Nanobody substitutions against an actinomycete helix-turn-helix protein

A glutamate stood out at this site, offering a charged hydrogen-bonding partner on a helix otherwise rich in nonpolar side chains. The target was a helix-turn-helix domain protein from Actinomycetes, and the binder was a nanobody. All structures and binding outcomes here were computed, and none was measured.

Target sequence: MDTRITPAVVPERHLYRIPEAIRLLSMSRSVIYEQIRAGRLATVKQGRTRLVPAIAINQYVELLMSESGGSYGEAA

Starting nanobody: QVKLEESGGGLVQAGRSLRLSCAASEHTDSFLAMGWFRQAPGKERESVAVIFSIGDSTSYADSVKGRFTISRDNAKKTLYLQMNSLKPEDTAVYYCAALDFGPSGGISWGQGTQVTVSS

Predicted starting complex, target first:
């Protein structure tokens, strides 16, 4: 019953490592990689290391908000 | 569940200004992002302005850049949208939204406030 992951304190950075992105987004590692593969979460490589730019996290968050908004008003 | 309540909408003449407020039940820096969205009749809801916790950065729709400013006051639990140089095309219901932490990835929406800009 691990339905909620409390993020650890993540220092603000320009580039995040995948474990940090997992904590910030409260998503599993496999979900994060699915989103990267789908082109929804942008990354950069430094050698073999995959990093997530801060701007990519923000763009992904905005994408999530836009998708849940749709063309209908939300029930309240 | 986070509660959001918009205010400040109304009927205004083109070229004038309005300031929208969104009162939240939680501190505004508790979310990954907060933002303003709008929906005009017969159109899809669109993003207007978003403020992000990471970098305290902002994003604006091209159609509102230079005219609208998103801001927040964490102590007052309030998100703002300053709308200057309003145009008839800005007529819509404006919604406040917040995205919080958690496996549900929950987004909360306000009830909306109508903004009508007469030419």
């Amino acid at each position: 019953m691990d339905t909620r992951i409390t993020p650890a304190v993540v220092p603000e950075r320009h580039l995040y490592r995948i474990p940090e992105a997992i904590r910030l987004l409260s998503m599993s590692r496999s979900v994060i990689y699915e989103q990267i593969r789908a082109g929804r979460l942008a990354t950069v490589k430094q050698g073999r290391t995959r990093l997530v730019p801060a701007i990519a996290i923000n763009q992904y968050v905005e994408l999530l908000m836009s998708e849940s908004g749709g063309s209908y008003g939300e029930a309240a | 569940q986070v509660k959001l309540e918009e205010s400040g909408g109304g009927l205004v003449q083109a070229g004038r200004s309005l300031r929208l407020s969104c009162a939240a039940s939680e501190h505004t820096d508790s979310f990954l992002a907060m933002g303003w969205f709008r929906q005009a009749p017969g159109k899809e809801r669109e993003s207007v302005a978003v403020i992000f916790s990471i970098g305290d950065s902002t994003s604006y729709a091209d159609s509102v850049k230079g005219r609208f400013t998103i801001s927040r006051d964490n102590a007052k639990k309030t998100l703002y949208l300053q709308m200057n140089s309003l145009k008839p095309e800005d007529t819509a219901v404006y919604y406040c939204a917040a995205l919080d932490f958690g496996p549900s990835g929950g987004i909360s929406w306000g009830q909306g406030t109508q903004v009508t800009v007469s030419s």

Numbering runs sequentially along each chain, without an antibody scheme. At the start, the nanobody's S47 and S59 hydrogen-bonded to that glutamate, target E62, while CDR2 covered target A54 to E62 and CDR3 lay against target V61 and M65. Every substitution was made in the nanobody and compared with the current lead, initially the starting design.

Trial 1 made V50F/I54V in CDR2. V50 had rested on target E62, and I54 on target Y16, L24, A54 and I57. The model suggested that affinity stayed about where it was. F50 reached target M65 and V54 kept a backbone hydrogen bond to target N58, but S47 lost its bond to E62. Gains and losses may have cancelled, and the lead stood.

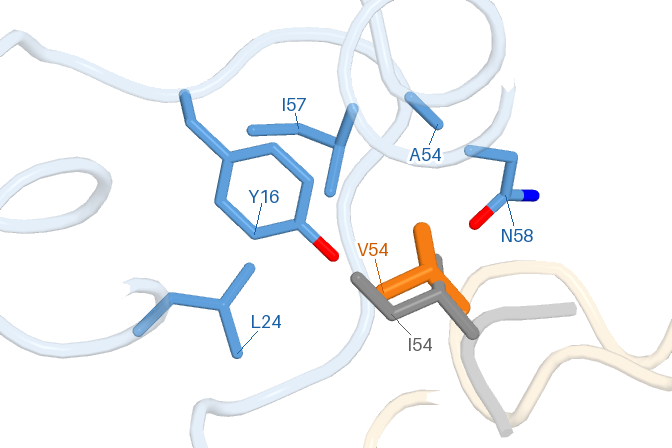
I54V beside target Y16, L24, A54, I57 and N58, with the old side chain gray, the new one orange and target residues blue. Here and below, any dashes link polar atoms that lie close in one sampled model; only those that persist from model to model count as bonds in the text.

Trial 2 made A98F/F101V in CDR3, where A98 had grazed target M65 and F101 had lain against target P7. The pair was predicted to be roughly neutral for affinity and was not kept. F98 still only grazed M65, and V101 brushed target L24 and S26, suggesting that the P7 contact was dispensable.

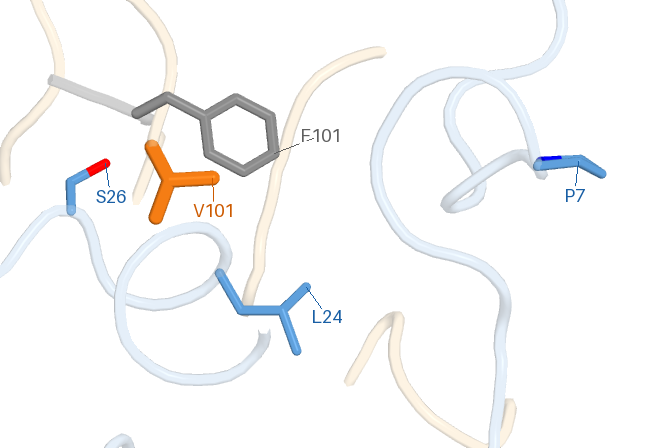
F101V with target P7, L24 and S26.

Trial 3 made P103D/I107T in CDR3. P103 had skimmed target S26, and I107 had contacted target M65 and S68. Predicted recognition about equalled that of the current lead, which stayed. D103 hydrogen-bonded to target S28 and T107 kept M65, but the nanobody shifted and CDR2 lost backbone bonds to target N58 and E12, perhaps offsetting the gain.

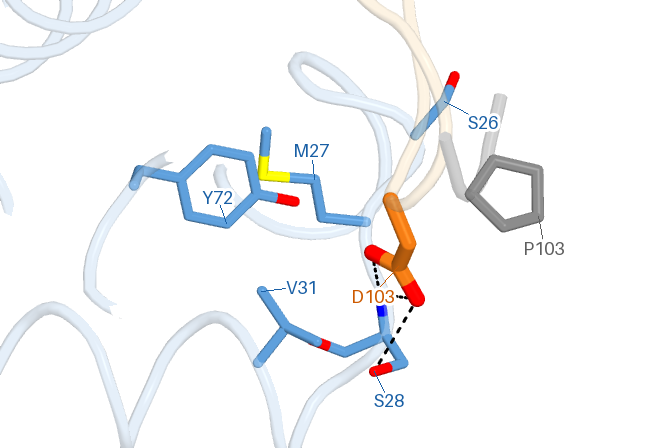
P103D with target S26, M27, S28 and V31, the old binder overlaid on the new pose.

Trial 4 made G55N/P103Q, replacing a CDR2 glycine whose backbone bonded to target E12 and the proline near target S26. Applied to the current lead, the pair disfavored binding in the model. Q103 bonded to target S28, but N55 made only glancing contacts, and the backbone bonds to E12 and target N58 disappeared. Again, reaching S28 seemed to come at CDR2's expense.

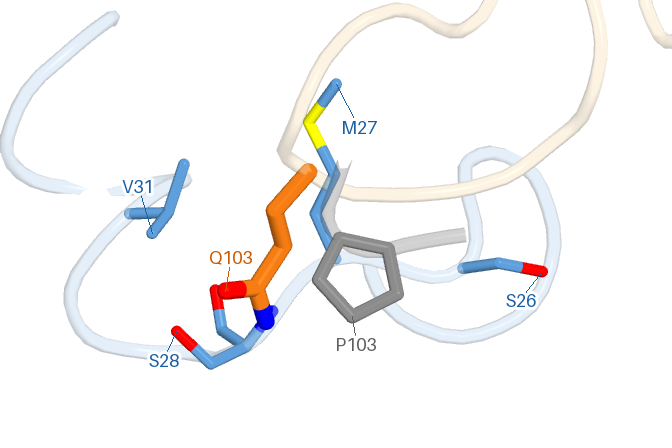
P103Q with target S26, M27, S28 and V31, the old binder overlaid on the new pose.

Trial 5 made S57I/L99F. S57 in CDR2 had hydrogen-bonded to target N58, and L99 in CDR3 had covered target V61 and M65. Predicted binding resembled that of the current lead, which was retained. F99 added target L64, but isoleucine could not replace the serine's bond and S59 lost target E62. Extra packing plausibly balanced the lost polar contacts.

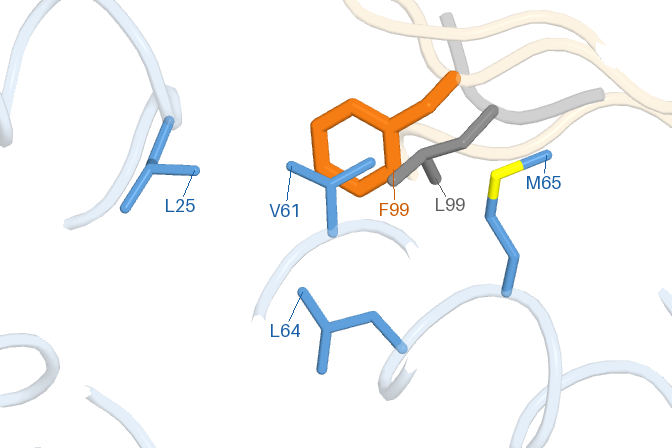
L99F with target L25, V61, L64 and M65.

Trial 6 made G35Y/G55K. G35 in CDR1 had lain just within reach of target M65, and G55 had made its backbone bond to target E12. The model suggested far lower affinity than before. No reliable complex emerged, so contacts could not explain the result, though a tyrosine may not fit where glycine sat.

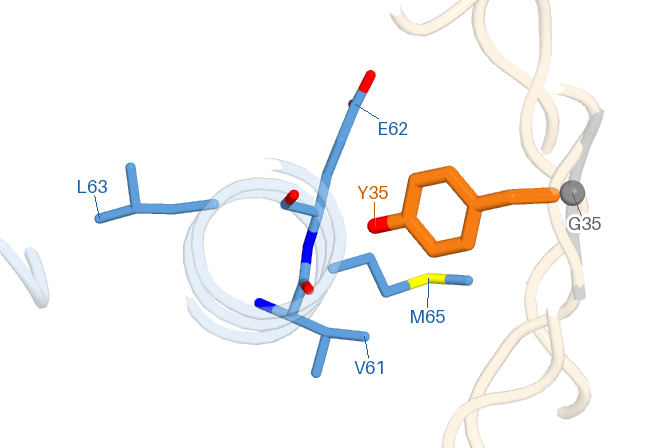
G35Y with target V61, E62, L63 and M65, the variant overlaid on the earlier pose.

Trial 7 made F52Y/F101I. F52 in CDR2 had spanned target N58, V61 and E62, and F101 had touched target P7. The substitutions reduced predicted affinity. Y52 gained a hydrogen bond to E62 but left V61, while I101 only brushed target L24 and S26. The new bond apparently did not repay the lost nonpolar contact.

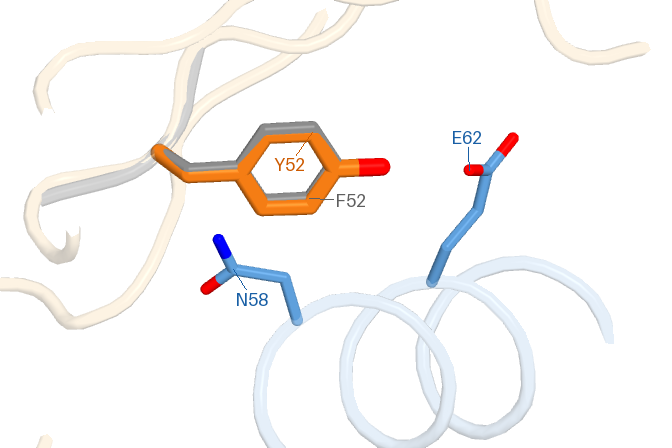
F52Y with target N58 and E62, the old binder overlaid on the new pose.

Trial 8 made G55L/L99R, changing the glycine bonded to target E12 and the leucine on target V61 and M65. Predicted recognition improved, and this variant became the current lead. L55 settled against target A54, while R99 kept V61 and hydrogen-bonded to the backbone of target L25. Leucine probably supplied useful nonpolar surface, and arginine can pack with its stem while bonding with its tip, but neither was tested alone.

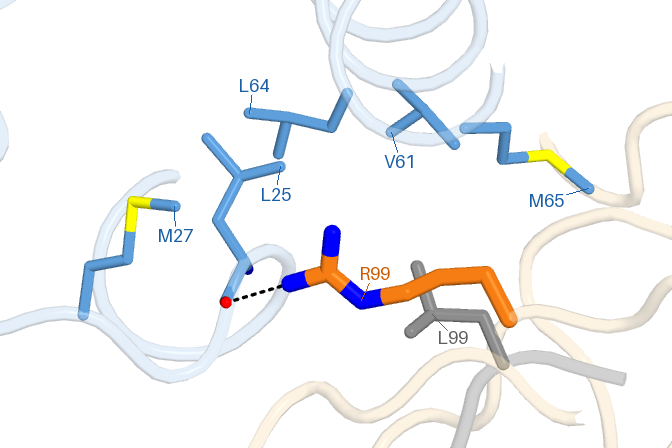
L99R with target L25, M27, V61, L64 and M65.

Trial 9 made I54Q/I107N. In the new lead, I54 sat against target A54, I57 and N58, and I107 against target L64 and M65. The pair strongly disfavored binding in the model. N107 bonded to the M65 backbone, but Q54 touched only target L24, and F52 and S47 both lost target E62. A polar side chain at 54 probably unseated CDR2.

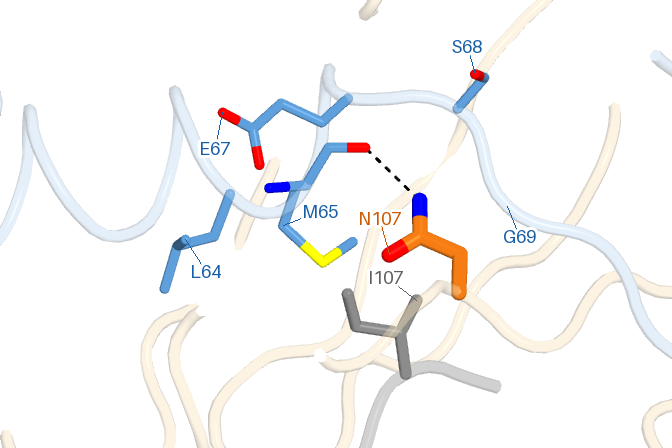
I107N with target L64, M65, E67, S68 and G69.

Trial 10 made L32Y/I54L. L32 in CDR1 had touched target V61, and I54 had contacted target A54, I57 and N58. Predicted binding trailed that of the current lead. Y32 bonded to N58 and L54 preserved the isoleucine's contacts, but R99 lost both target L25 and V61. The shift in pose may have cost more at CDR3 than it gained elsewhere.

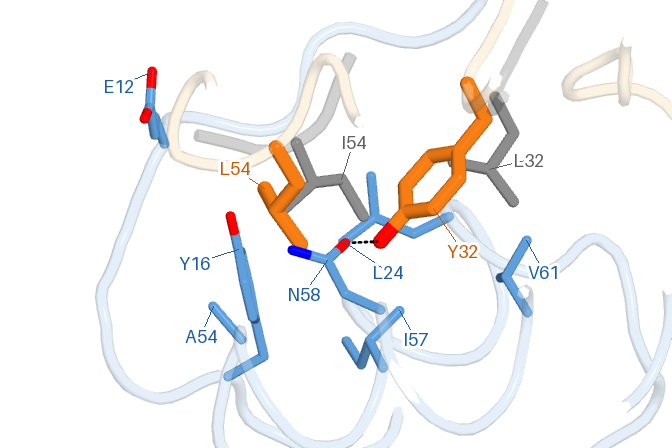
I54L and L32Y with target Y16, A54, I57, N58 and V61.

Trial 11 made G102L/I107E in CDR3. The backbone of G102 had bonded to target S26, and I107 had lain on target L64 and M65. The model left affinity about where it was, so the lead was unchanged. L102 kept the backbone bond and E107 rested on M65 and target S68, suggesting that position 107 need not be hydrophobic.

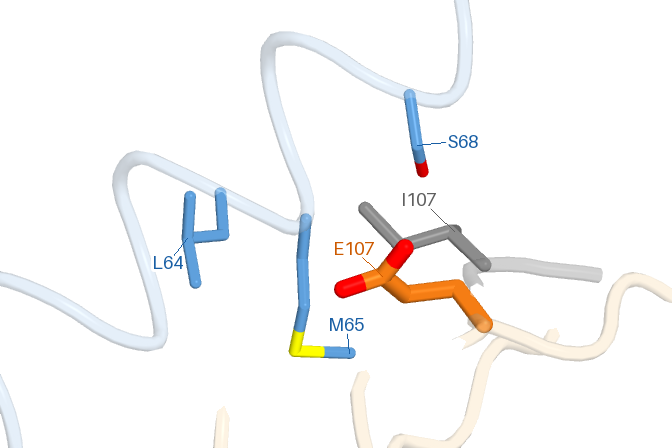
I107E with target L64, M65 and S68.

Trial 12 made F52V/I107R. F52 had covered target N58 and E62, and I107 target L64 and M65. The substitutions lowered predicted affinity. R107 bonded to the target backbone from M65 to E67, but V52 touched only target V61, S47 lost E62, and I54 left target A54 and I57. Removing the ring probably loosened CDR2.

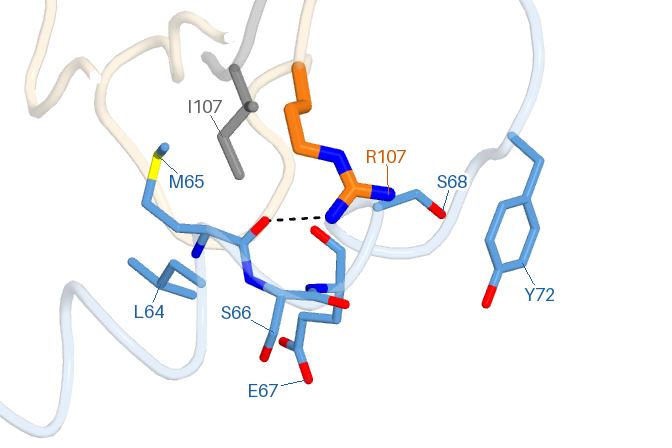
I107R with target L64, M65, S66, E67 and S68.

Trial 13 made I54Y/S59N in CDR2, replacing the isoleucine against target A54, I57 and N58 and the serine bonded to target E62. Predicted recognition was far poorer than in the current lead. The model found no convincing placement, leaving the cause open, although tyrosine may have been too bulky at 54.

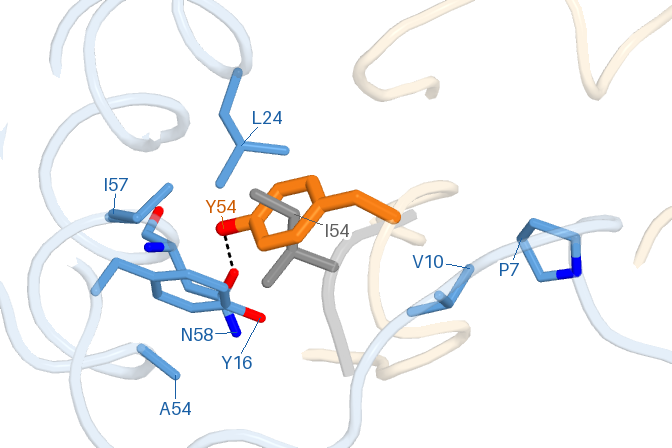
I54Y with target Y16, L24, A54, I57 and N58.

Trial 14 made V50K/I54L, changing the valine on target E62 and the isoleucine on target A54, I57 and N58. Applied to the current lead, the pair was predicted to disfavor binding. K50 formed a salt bridge with E62, but S47 lost its bond there, and L54 packed less against N58. Burying a lysine may have been costly, or leucine may have fitted less well.

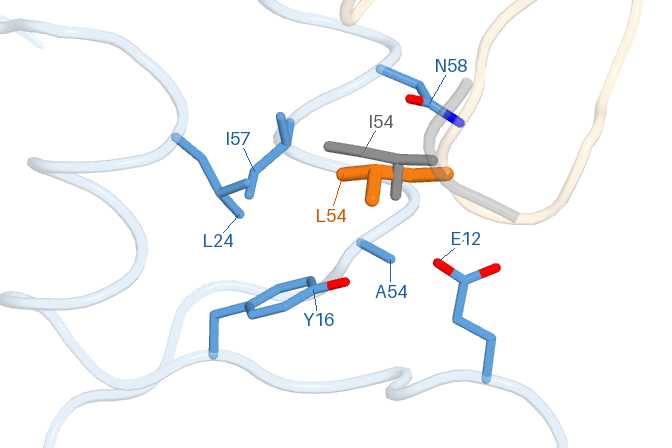
I54L with target Y16, L24, A54, I57 and N58.

Trial 15 made D100S/I107T in CDR3. D100 had no steady contact with the target, and I107 lay on target L64 and M65. Predicted binding surpassed that of the current lead, and both substitutions were carried forward. T107 touched M65 and target S68, S100 made no lasting contact, and R99 lost its bond to target L25. These contacts did not explain the gain, though removing a negative charge might have helped.

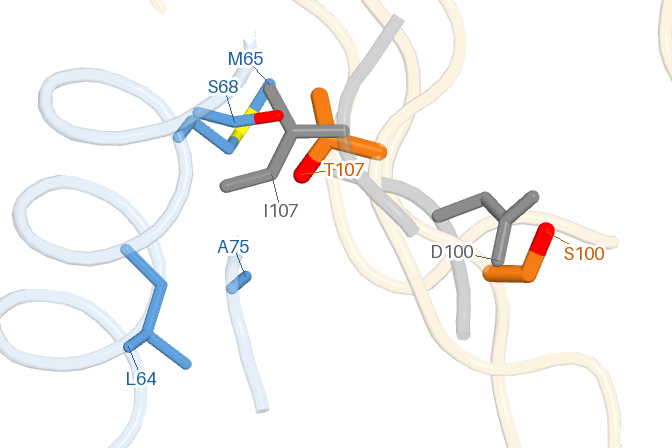
I107T and D100S with target L64, M65 and S68.

Trial 16 made G35E/G102P, replacing the glycine near target M65 and the one whose backbone bonded to target S26. The model suggested much lower affinity and gave no dependable pose. Glutamate may have been crowded at 35, as suspected for tyrosine, while proline restricts a loop and lacks a backbone NH. Either could have been responsible.

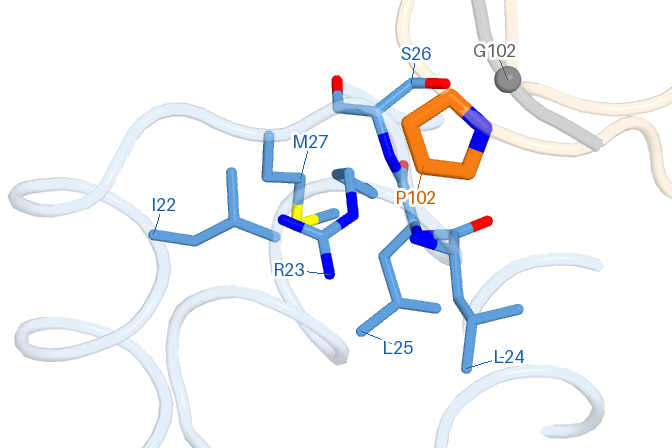
G102P with target L24, L25, S26 and M27, the variant overlaid on the earlier pose.

Trial 17 made I54T/A98G. I54 had nestled against target Y16, A54, I57 and N58, while A98 grazed target M65. The substitutions reduced predicted affinity. T54 hydrogen-bonded to N58 but gave up the packing, and G98 still only grazed M65, so lost hydrophobic contact at 54 was the likelier cause.

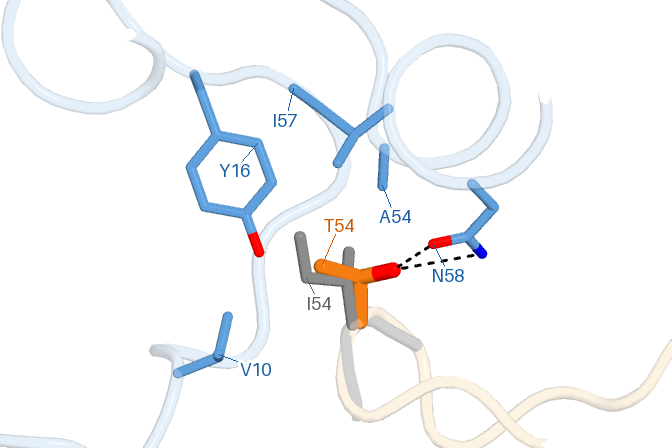
I54T with target Y16, A54, I57 and N58, the old binder overlaid on the new pose.

The best design overall was the trial 15 variant, carrying G55L/L99R/D100S/I107T. Its interface was modelled with confidence, and its predicted binding was far better than that of the start.

Final nanobody: QVKLEESGGGLVQAGRSLRLSCAASEHTDSFLAMGWFRQAPGKERESVAVIFSILDSTSYADSVKGRFTISRDNAKKTLYLQMNSLKPEDTAVYYCAARSFGPSGGTSWGQGTQVTVSS

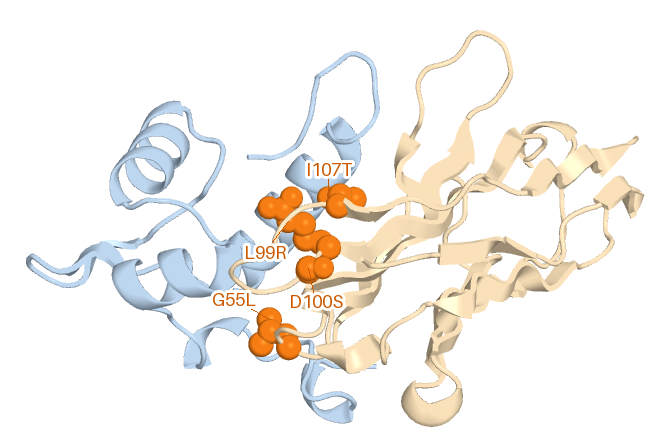
The whole final complex, with the target pale blue, the nanobody pale orange and side chains that differ from the start as orange spheres.

The predictions favored a nanobody that held the target helix from A54 to M65 with a close-fitting CDR2. Position 54 suited a branched hydrophobic residue against target Y16, A54, I57 and N58: isoleucine served, valine seemed tolerated, and variants with leucine, threonine, glutamine or tyrosine all fell behind. Phenylalanine at 52 and leucine at 55 supported it, while serines at 47, 57 and 59 supplied hydrogen bonds to target E62 and N58. In CDR3, the favored combination was arginine at 99 over target V61, L64 and M65, serine at 100, a backbone at 102 free to bond with target S26, and threonine at 107 against target M65 and S68.

Because substitutions came in pairs, these single-position preferences remained inferences. The predictions argued against large side chains at 35, proline at 102, asparagine or lysine at 55, and new polar contacts bought by disturbing CDR2.